# A nanobody against a Mesorhizobium sulfocyanin-like protein

The target was a sulfocyanin-like C-terminal domain-containing protein from Mesorhizobium, possibly one domain of it: MIWRKDGGWCHEQYDNWEVERFRCLPEENVMKTISRRAALGLAAAMLMAGSAGAVQAAAIVQISLWDKGASAEMPMGLAYAAPGIDFSKATMGIKASPGTVKAGEVTFNVKNDSKDTVHEMIVMYLADPGKPLPYVEAENRVDEDKAGDKGEVSELDPGKSGTLTVELKAGKYLLICNVPGHYGAGMWAEFTVDP

The starting binder was a nanobody (VHH): QLQLVESGGGLVQAGGSLRLSCTASGSTNPMGWFRQGPGKEREFVAYISRSGDDTYYADSVKGRFTISRDNAKNTLYLQMNSLKSEDTAVYYCAAFTFESKYYVLVWGKGTRVTVSS

Backbone model:
């Protein structure tokens, strides 16, 4: 499935046992249209910069917090690592574009694409991938104090956006919404940081 | 503002059956049952989707308990069979309802179930 979002194009990708992942193309670089005449004149004077090693630009990840509306079913039993997950039942979720970046500084541009519902994004380090996160049943949410929180974009009203910039080491991460009920309804996505 | 009222609790001998009911004052999305035994934390028992098409049970009650709902009556049921002493608890009805910008979790006051050996 392909769709347009925030100046990029996204497509879905599936693993056998993981949440439906989405992959989005980055926004185009505005600098592509710089005049060749100006660049050539400056390049002749500035070609000493040709010795610059590849400086890793900060990774930019586009995040959509989405749902199917306030009238949709609210499924249960879709928490990370829950047995027998059927993600075709999910009515809310997190789309990350890209879903994998290199270690270093990462900027998440987070938009709540819901028309009705508050959502949030918390970046969780997975010390033990494939194992359930600590959970508080009475509050119907992840125990954030125990669950390796690396940063968040706090509750966003419908249609609102926020930005998170964090330094991430290589490893497996989970992006979650921890508004009560949402994590158990499948509102999470795996996120990978490569060396 | 949503109200949930449980009924049907009581004293029953081990191996017996009870049927719990929970009446909601309005429409709900998923509904479920939780329970709190003596000296224990409140724990999940079962839930059912708004349509009634999907159910989920705690391992401790699978095969013995059946959750159902009648949306025309705004009523949730729990049929409890083959009851054991460890099923002794206050049973709470719970429901999500949408208010403003949030799904709000609402609790009933509970109904006591005592299983005697």
């Amino acid at each position: 499935m392909i769709w347009r979002k925030d100046g990029g194009w996204c497509h879905e990708q599936y693993d056998n046992w993981e949440v439906e992942r989405f992959r989005c193309l980055p926004e185009e670089n505005v600098m592509k249209t710089i005049s060749r005449r100006a660049a050539l004149g400056l390049a002749a004077a500035m070609l000493m910069a040709g010795s610059a090693g590849a400086v890793q630009a900060a990774a930019i990840v586009q995040i959509s917090l989405w749902d199917k509306g306030a009238s949709a079913e609210m499924p249960m039993g879709l928490a990370y690592a829950a047995p027998g997950i059927d993600f075709s039942k999910a009515t809310m979720g997190i789309k990350a574009s890209p879903g994998t970046v290199k270690a270093g500084e990462v900027t998440f541009n987070v938009k709540n694409d819901s028309k009705d519902t508050v959502h949030e994004m918390i970046v969780m380090y997975l010390a033990d991938p494939g194992k359930p996160l600590p959970y508080v049943e009475a509050e119907n949410r992840v125990d954030e104090d125990k669950a390796g929180d690396k940063g968040e974009v706090s509750e966003l009203d419908p249609g609102k956006s926020g930005t998170l910039t964090v330094e991430l080491k290589a490893g497996k991460y989970l992006l979650i919404c921890n508004v009560p009920g949402h994590y158990g309804a499948g509102m999470w996505a795996e996120f990978t940081v490569d060396p | 503002q949503l109200q949930l009222v449980e009924s049907g609790g009581g004293l029953v001998q081990a191996g017996g059956s009870l049927r719990l009911s929970c009446t909601a004052s309005g429409s709900t999305n998923p509904m479920g049952w939780f329970r709190q035994g003596p000296g224990k934390e409140r724990e999940f028992v079962a839930y059912i989707s708004r349509s009634g098409d999907d159910t989920y049970y705690a391992d401790s009650v699978k095969g013995r308990f059946t959750i159902s709902r009648d949306n025309a009556k705004n009523t949730l049921y729990l049929q409890m069979n083959s009851l054991k002493s460890e099923d002794t608890a206050v049973y709470y009805c719970a429901a999500f309802t949408f208010e403003s910008k949030y799904y709000v979790l609402v609790w009933g006051k509970g109904t006591r179930v005592t299983v005697s050996s």

The site consisted mostly of target loops: Ala70 to Gly77, Asp116 to Val118, Glu155 to Pro158 and Val179 to Gly181. Nearby target residues included Asn140 and the helical Lys89, Glu137, Ala138 and His182.

All structures and outcomes came from computation, with nothing measured experimentally. Each variant was compared with its parent, the best design at that point. Numbering is sequential along each chain and follows no antibody scheme.

## CDR3 side chains

The first substitution, p.Leu105Gln, changed a leucine late in the binder's CDR3 that only grazed target Ala138 and Asn140. The variant scored far below the parent, and the complex could not be modelled with confidence. Such light contacts did not explain so large a drop, though the leucine may have helped to hold the loop in shape.

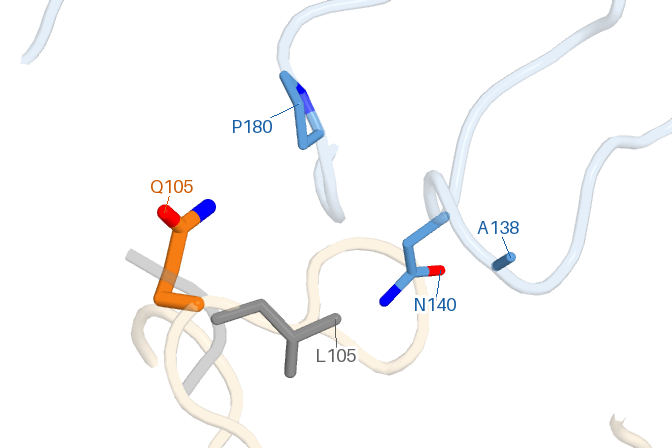
Binder p.Leu105Gln is shown with target Ala138, Asn140 and Pro180, with the old side chain gray, the new one orange and target residues blue. Throughout, dashed lines are the polar contacts of just the one model drawn; some don't hold up in repeat predictions, and the text doesn't count them.

In p.Phe98Asp, a carboxylate replaced a CDR3 ring that lay against target Ala70, Asp116 and Thr117. This too scored far below the parent. No reliable binding pose emerged. Aspartate probably could not span the two target loops as the ring had, and it would have brought negative charge close to target Asp116.

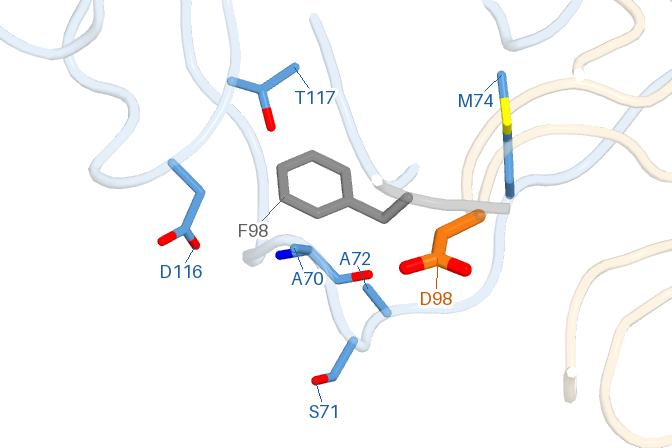
Binder p.Phe98Asp is laid onto the parent's pose beside target Ala70, Asp116 and Thr117.

Binder Tyr103 rested on target Ala70 and Met74 and hydrogen-bonded to the Ala70 backbone. With p.Tyr103Trp, the design scored above the parent and took its place. The tryptophan kept both packing partners but gave up the hydrogen bond. The pose shifted, bringing binder Asn29 against target Erratum-free Glu73 and Met74, while binder Tyr102 stopped packing against target Glu155. The broader indole may have covered this nonpolar patch better.

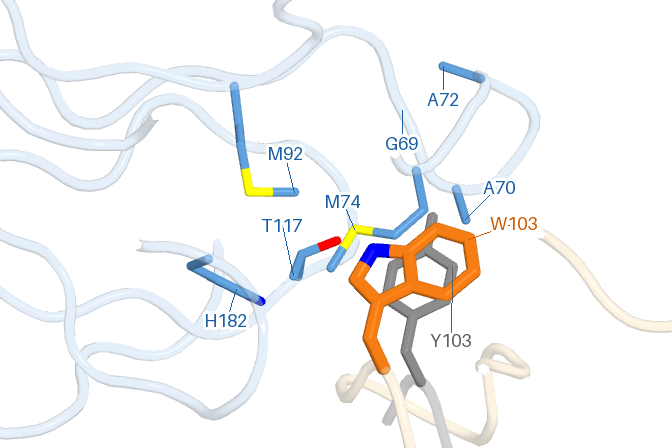
Binder p.Tyr103Trp is shown among target Ala70, Met74, Met92 and His182.

## Around target Met74 and Met76

At the start of the binder's CDR2, p.Tyr47Gly removed a side chain that leaned on target Met76 and hydrogen-bonded to its backbone. The result scored above the parent and was carried forward, together with Trp103. Glycine hardly reached Met76, but the binder resettled: its Arg50 gained packing and a salt bridge with target Glu73, and its Tyr56 bonded to the Met76 backbone. Binder Asp54 lost its packing against target Lys89. Removing the ring plausibly let the neighbouring residues approach more favourably.

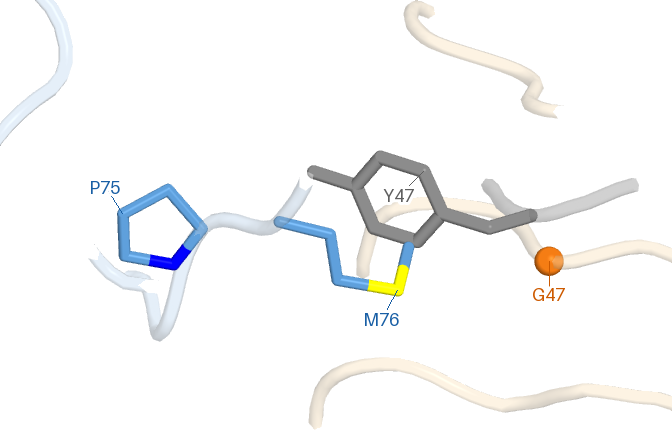
Binder p.Tyr47Gly appears next to target Pro75 and Met76.

The substitution p.Trp103Tyr restored the original residue where the indole now touched target Ala70, Met74 and His182. It scored below the parent, so Trp103 stayed. Tyrosine bonded to the backbone of target Gly69 and Ala70 and contacted Ala70, Met74, Met92 and Thr117, but missed His182, and binder Asn29 no longer packed against target Glu73. Tryptophan had thus been favoured in both backgrounds, suggesting that its shape mattered more than tyrosine's hydrogen bonds.

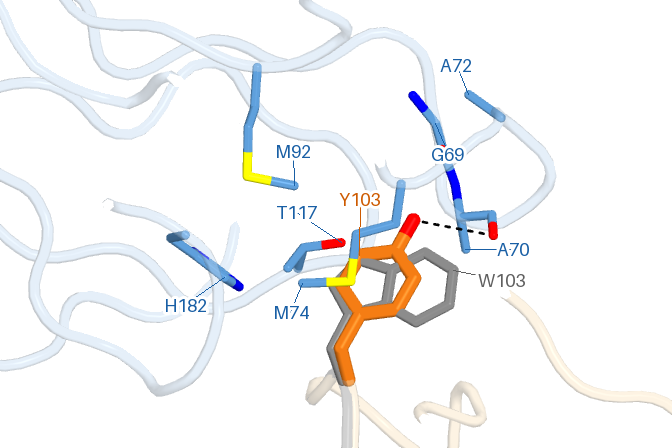
Binder p.Trp103Tyr is drawn with target Gly69, Ala70, Met74, Met92, Thr117 and His182.

## The Val118 edge and CDR1

Binder Lys101, in CDR3, paired backbone to backbone with target Val118, packed against Val118 and Asp157, and formed a salt bridge with Asp157. The p.Lys101Leu variant scored about level with the parent and was not kept. Leucine preserved the backbone bond and lay against target Val118 and Pro158, so nonpolar contact may have made up for the missing charge pair.

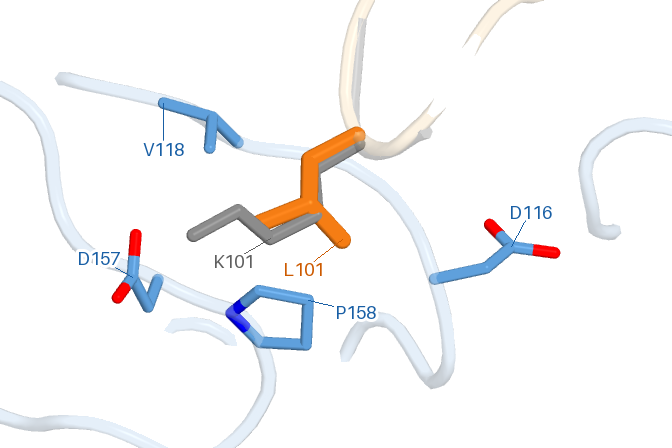
Binder p.Lys101Leu is shown beside target Val118, Asp157 and Pro158.

In CDR1, p.Asn29Tyr replaced an asparagine that hydrogen-bonded to the backbone of target Ala72 and Met74 and nestled against Glu73 and Met74. The score fell far below the parent's. In an altered pose, tyrosine merely brushed target Ala70, and binder Pro30, Phe34 and Arg42 lost their packing with target Met76, Glu137 and Ala138, respectively. The ring was probably too large to sit where the small amide had met the target's main chain.

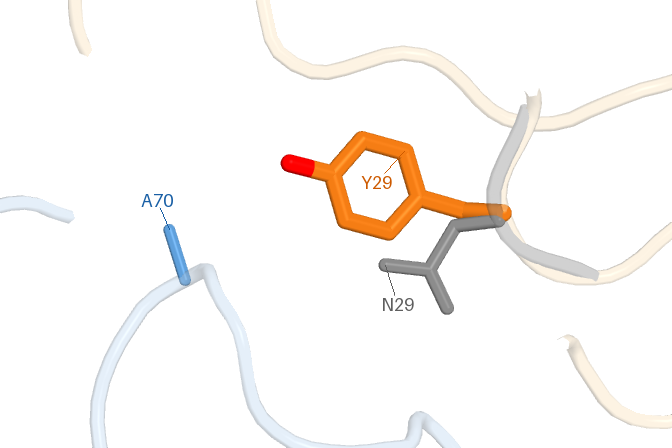
Binder p.Asn29Tyr is shown near target Ala70, with the parent laid onto the variant's pose.

Binder Met31, at the end of CDR1, made only glancing contact with target Met76. Changing it by p.Met31Phe gave a variant that scored below the parent. Phenylalanine touched Met76 just as lightly, while binder Phe34, Leu105 and Trp107 came away from target Glu137, Asn140 and Ala138. This position usually faces into a nanobody's core, so a rigid ring may have disturbed the interface indirectly.

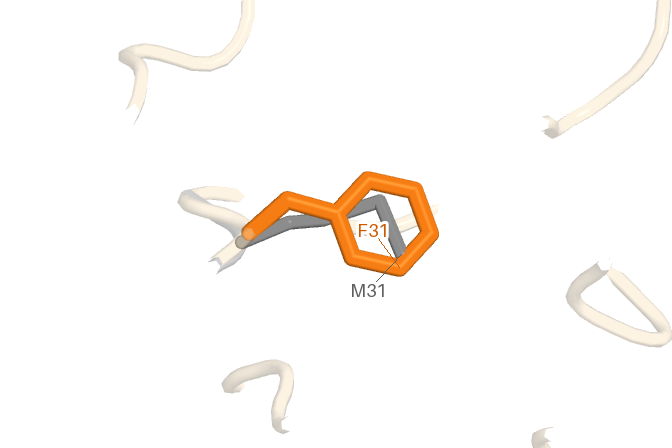
Binder p.Met31Phe is shown with no target residue close enough to draw.

With p.Asn29Met, a flexible nonpolar chain replaced the amide that bonded to the backbone of target Ala72 and Met74. This variant scored far below the parent. Methionine found no stable partner, and the pose moved, costing binder Pro30, Phe34 and Arg50 their packing with target Met76, Glu137 and Glu73. Since neither a ring nor a flexible chain served here, the position likely needed asparagine's short reach and hydrogen bonding.

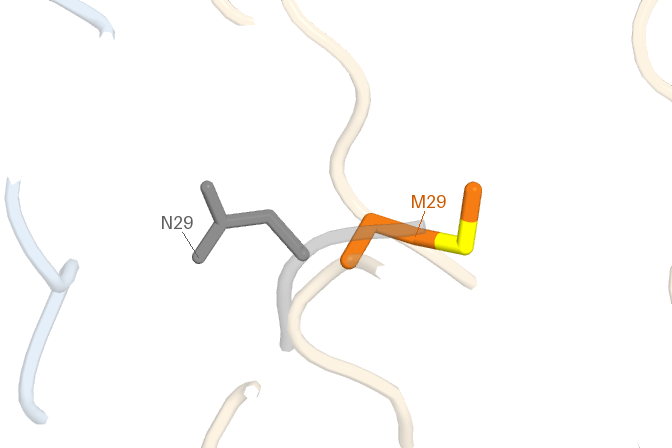
Binder p.Asn29Met appears in the variant's pose, without any target residue in drawing range.

Back in CDR3, p.Lys101Arg kept the positive charge of the lysine that contacted target Val118 and Asp157. Its score was much the same as that of the parent, which was retained. Arginine held the backbone bond, the Val118 packing and the Asp157 salt bridge. Taken with the leucine result, this suggested that the shared contacts with Val118 mattered more than charge.

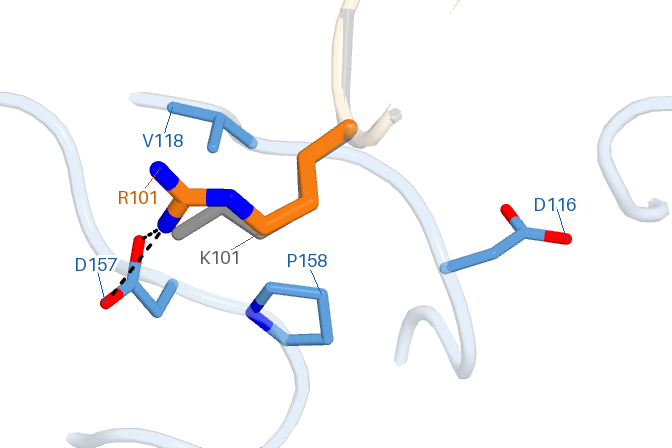
Binder p.Lys101Arg is drawn with target Asp116, Val118, Asp157 and Pro158.

## Packing against target Met74

Near the base of CDR3, binder Phe96 sat among target Met74, Asn140, Pro180 and Gly181. The p.Phe96Ile variant scored below the parent. In the shifted pose, isoleucine packed only against target Met1, a chain-end contact of doubtful meaning, and binder Phe34, Arg42 and Tyr56 lost their hold on target Glu137, Ala138 and Gly77. Hydrophobicity alone seemed insufficient without the ring's reach and flat face.

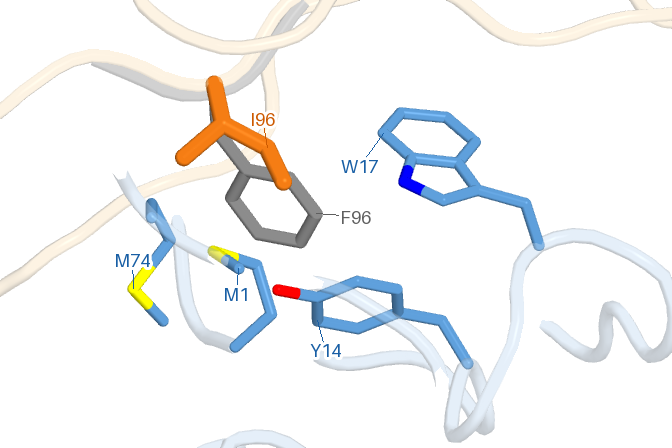
Binder p.Phe96Ile is shown in the variant's pose with target Met1, Tyr14, Trp17 and Met74.

The substitution p.Pro30Ile changed the CDR1 proline that lay against target Met74 and Met76. It left the design scoring far below the parent. Isoleucine touched both methionines, but the pose changed. Binder Asn29 and Arg50 lost their packing with target Glu73, and the Arg50 salt bridge broke, although binder Ser51 gained a hydrogen bond to Glu73 and binder Phe44 reached Met76. Proline's constrained backbone had probably helped to position the surrounding contacts.

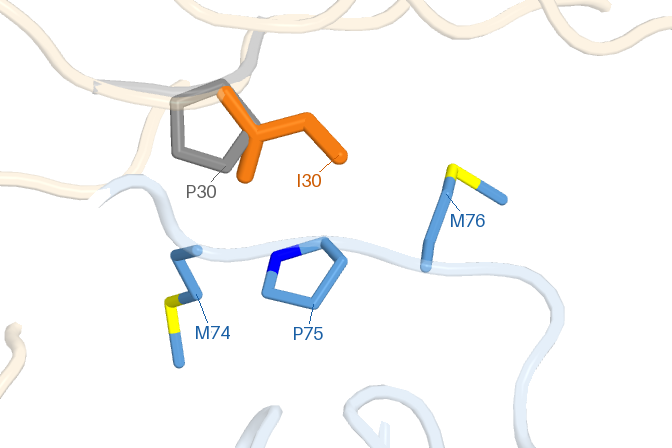
Binder p.Pro30Ile appears in the variant's pose beside target Met74, Pro75 and Met76.

## The middle of CDR3

Binder Ser100 only skimmed target Asp116. After p.Ser100Asn, the design scored roughly even with the parent, and serine was kept. Asparagine made no persistent contact with the target, consistent with an exposed position that contributed little to the interface.

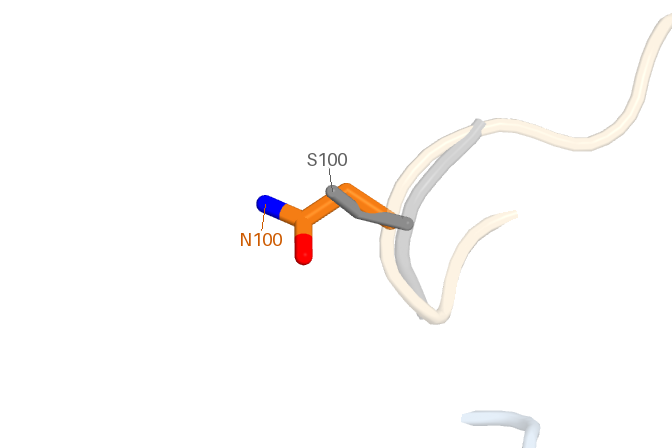
Binder p.Ser100Asn is shown with no target residue near enough to include.

In p.Tyr102Gln, an amide replaced a tyrosine that covered target Val118 and hydrogen-bonded to target Glu155. The variant came in far below the parent. Glutamine made neither contact and rested on target Val179 instead. Binder Lys101 and Leu105 also lost packing with target Val118 and Asn140, and binder Arg50 lost its salt bridge. Tyrosine apparently suited this spot by offering a ring to the valine and a hydroxyl to the carboxylate at once.

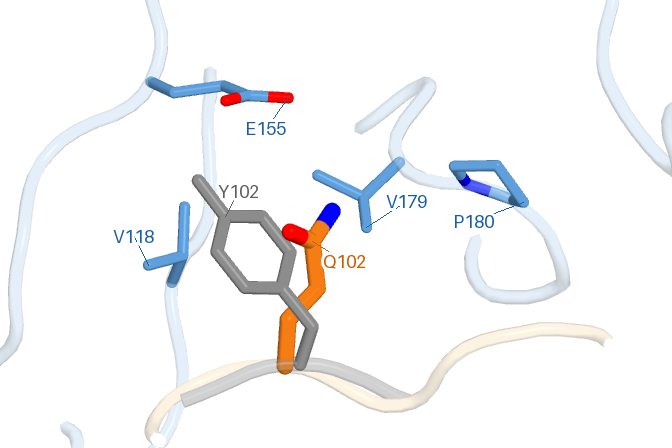
Binder p.Tyr102Gln is drawn among target Val118, Glu155, Val179 and Pro180.

## Facing target Glu73 and Met74

In CDR2, binder Arg50 hydrogen-bonded to the backbone of target Ser71 and engaged target Glu73 through packing, a salt bridge and a bond from its own backbone. The p.Arg50Tyr variant scored below the parent. Tyrosine kept the packing and backbone bond with Glu73, but neither the salt bridge nor the Ser71 bond. Binder Asp54 regained packing with target Lys89, while contacts with target Glu137, Ala138 and Asn140 were lost. Losing the positive charge beside Glu73 was a likely cause.

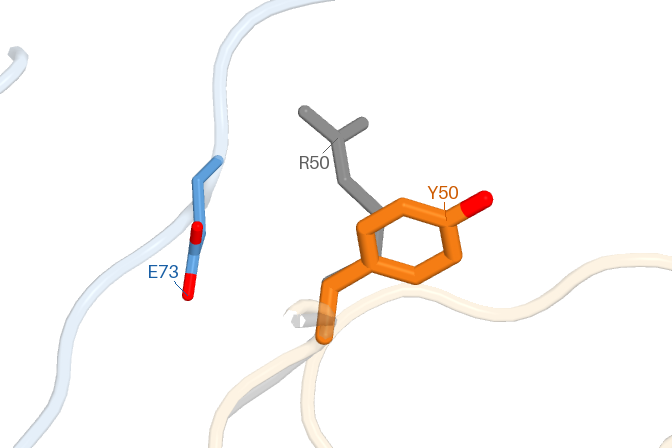
Binder p.Arg50Tyr is shown with target Glu73, with the parent laid onto the variant's pose.

The substitution p.Phe96Asn put a small polar group in place of the ring that contacted target Met74, Asn140, Pro180 and Gly181. It scored far below the parent. Asparagine retained only Met74, and as the pose shifted, binder Phe34 and Arg42 parted from target Glu137 and Ala138. The drop was larger than with isoleucine, suggesting that both size and nonpolar character counted here.

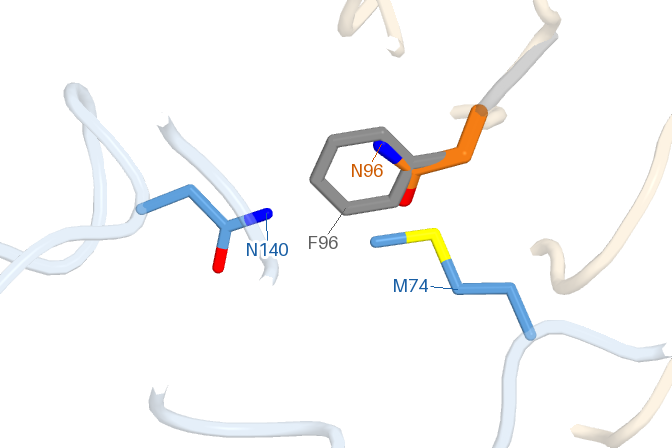
Binder p.Phe96Asn appears in the variant's pose with target Met74 and Asn140.

## The whole interface

The best design carried p.Tyr47Gly and p.Tyr103Trp, scored far above the starting nanobody and had a confidently predicted interface: QLQLVESGGGLVQAGGSLRLSCTASGSTNPMGWFRQGPGKEREFVAGISRSGDDTYYADSVKGRFTISRDNAKNTLYLQMNSLKSEDTAVYYCAAFTFESKYWVLVWGKGTRVTVSS

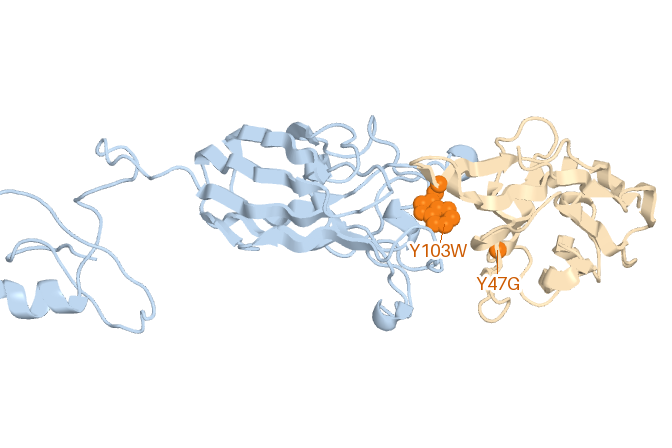
The final complex is shown with the target pale blue, the binder pale orange and the substituted positions, Gly47 and Trp103, marked by orange spheres.

The predictions favoured a binder that gripped the target loop from Ala70 to Gly77 with both packing and polar contacts. That meant large aromatics at binder positions 96 and 103 against target Met74, asparagine at 29 to bond with the loop's backbone, proline at 30, and arginine at 50 to pair with target Glu73. Glycine was preferred to tyrosine at binder position 47, apparently because it left room for the rest of CDR2.

Around target Asp116 to Val118, the models favoured the rings of binder Phe98 and Tyr102, the latter also bonding to target Glu155. Binder position 101 accepted lysine, arginine or leucine with its backbone bond intact, and position 100 took serine or asparagine. The changes to avoid were smaller or more polar replacements for the rings at binder positions 96, 98 and 102, bulkier residues at 29, and loss of Pro30 or Arg50. Binder Met31 and Leu105 were also better left alone, since light contact with the target did not mean that a residue was free to change.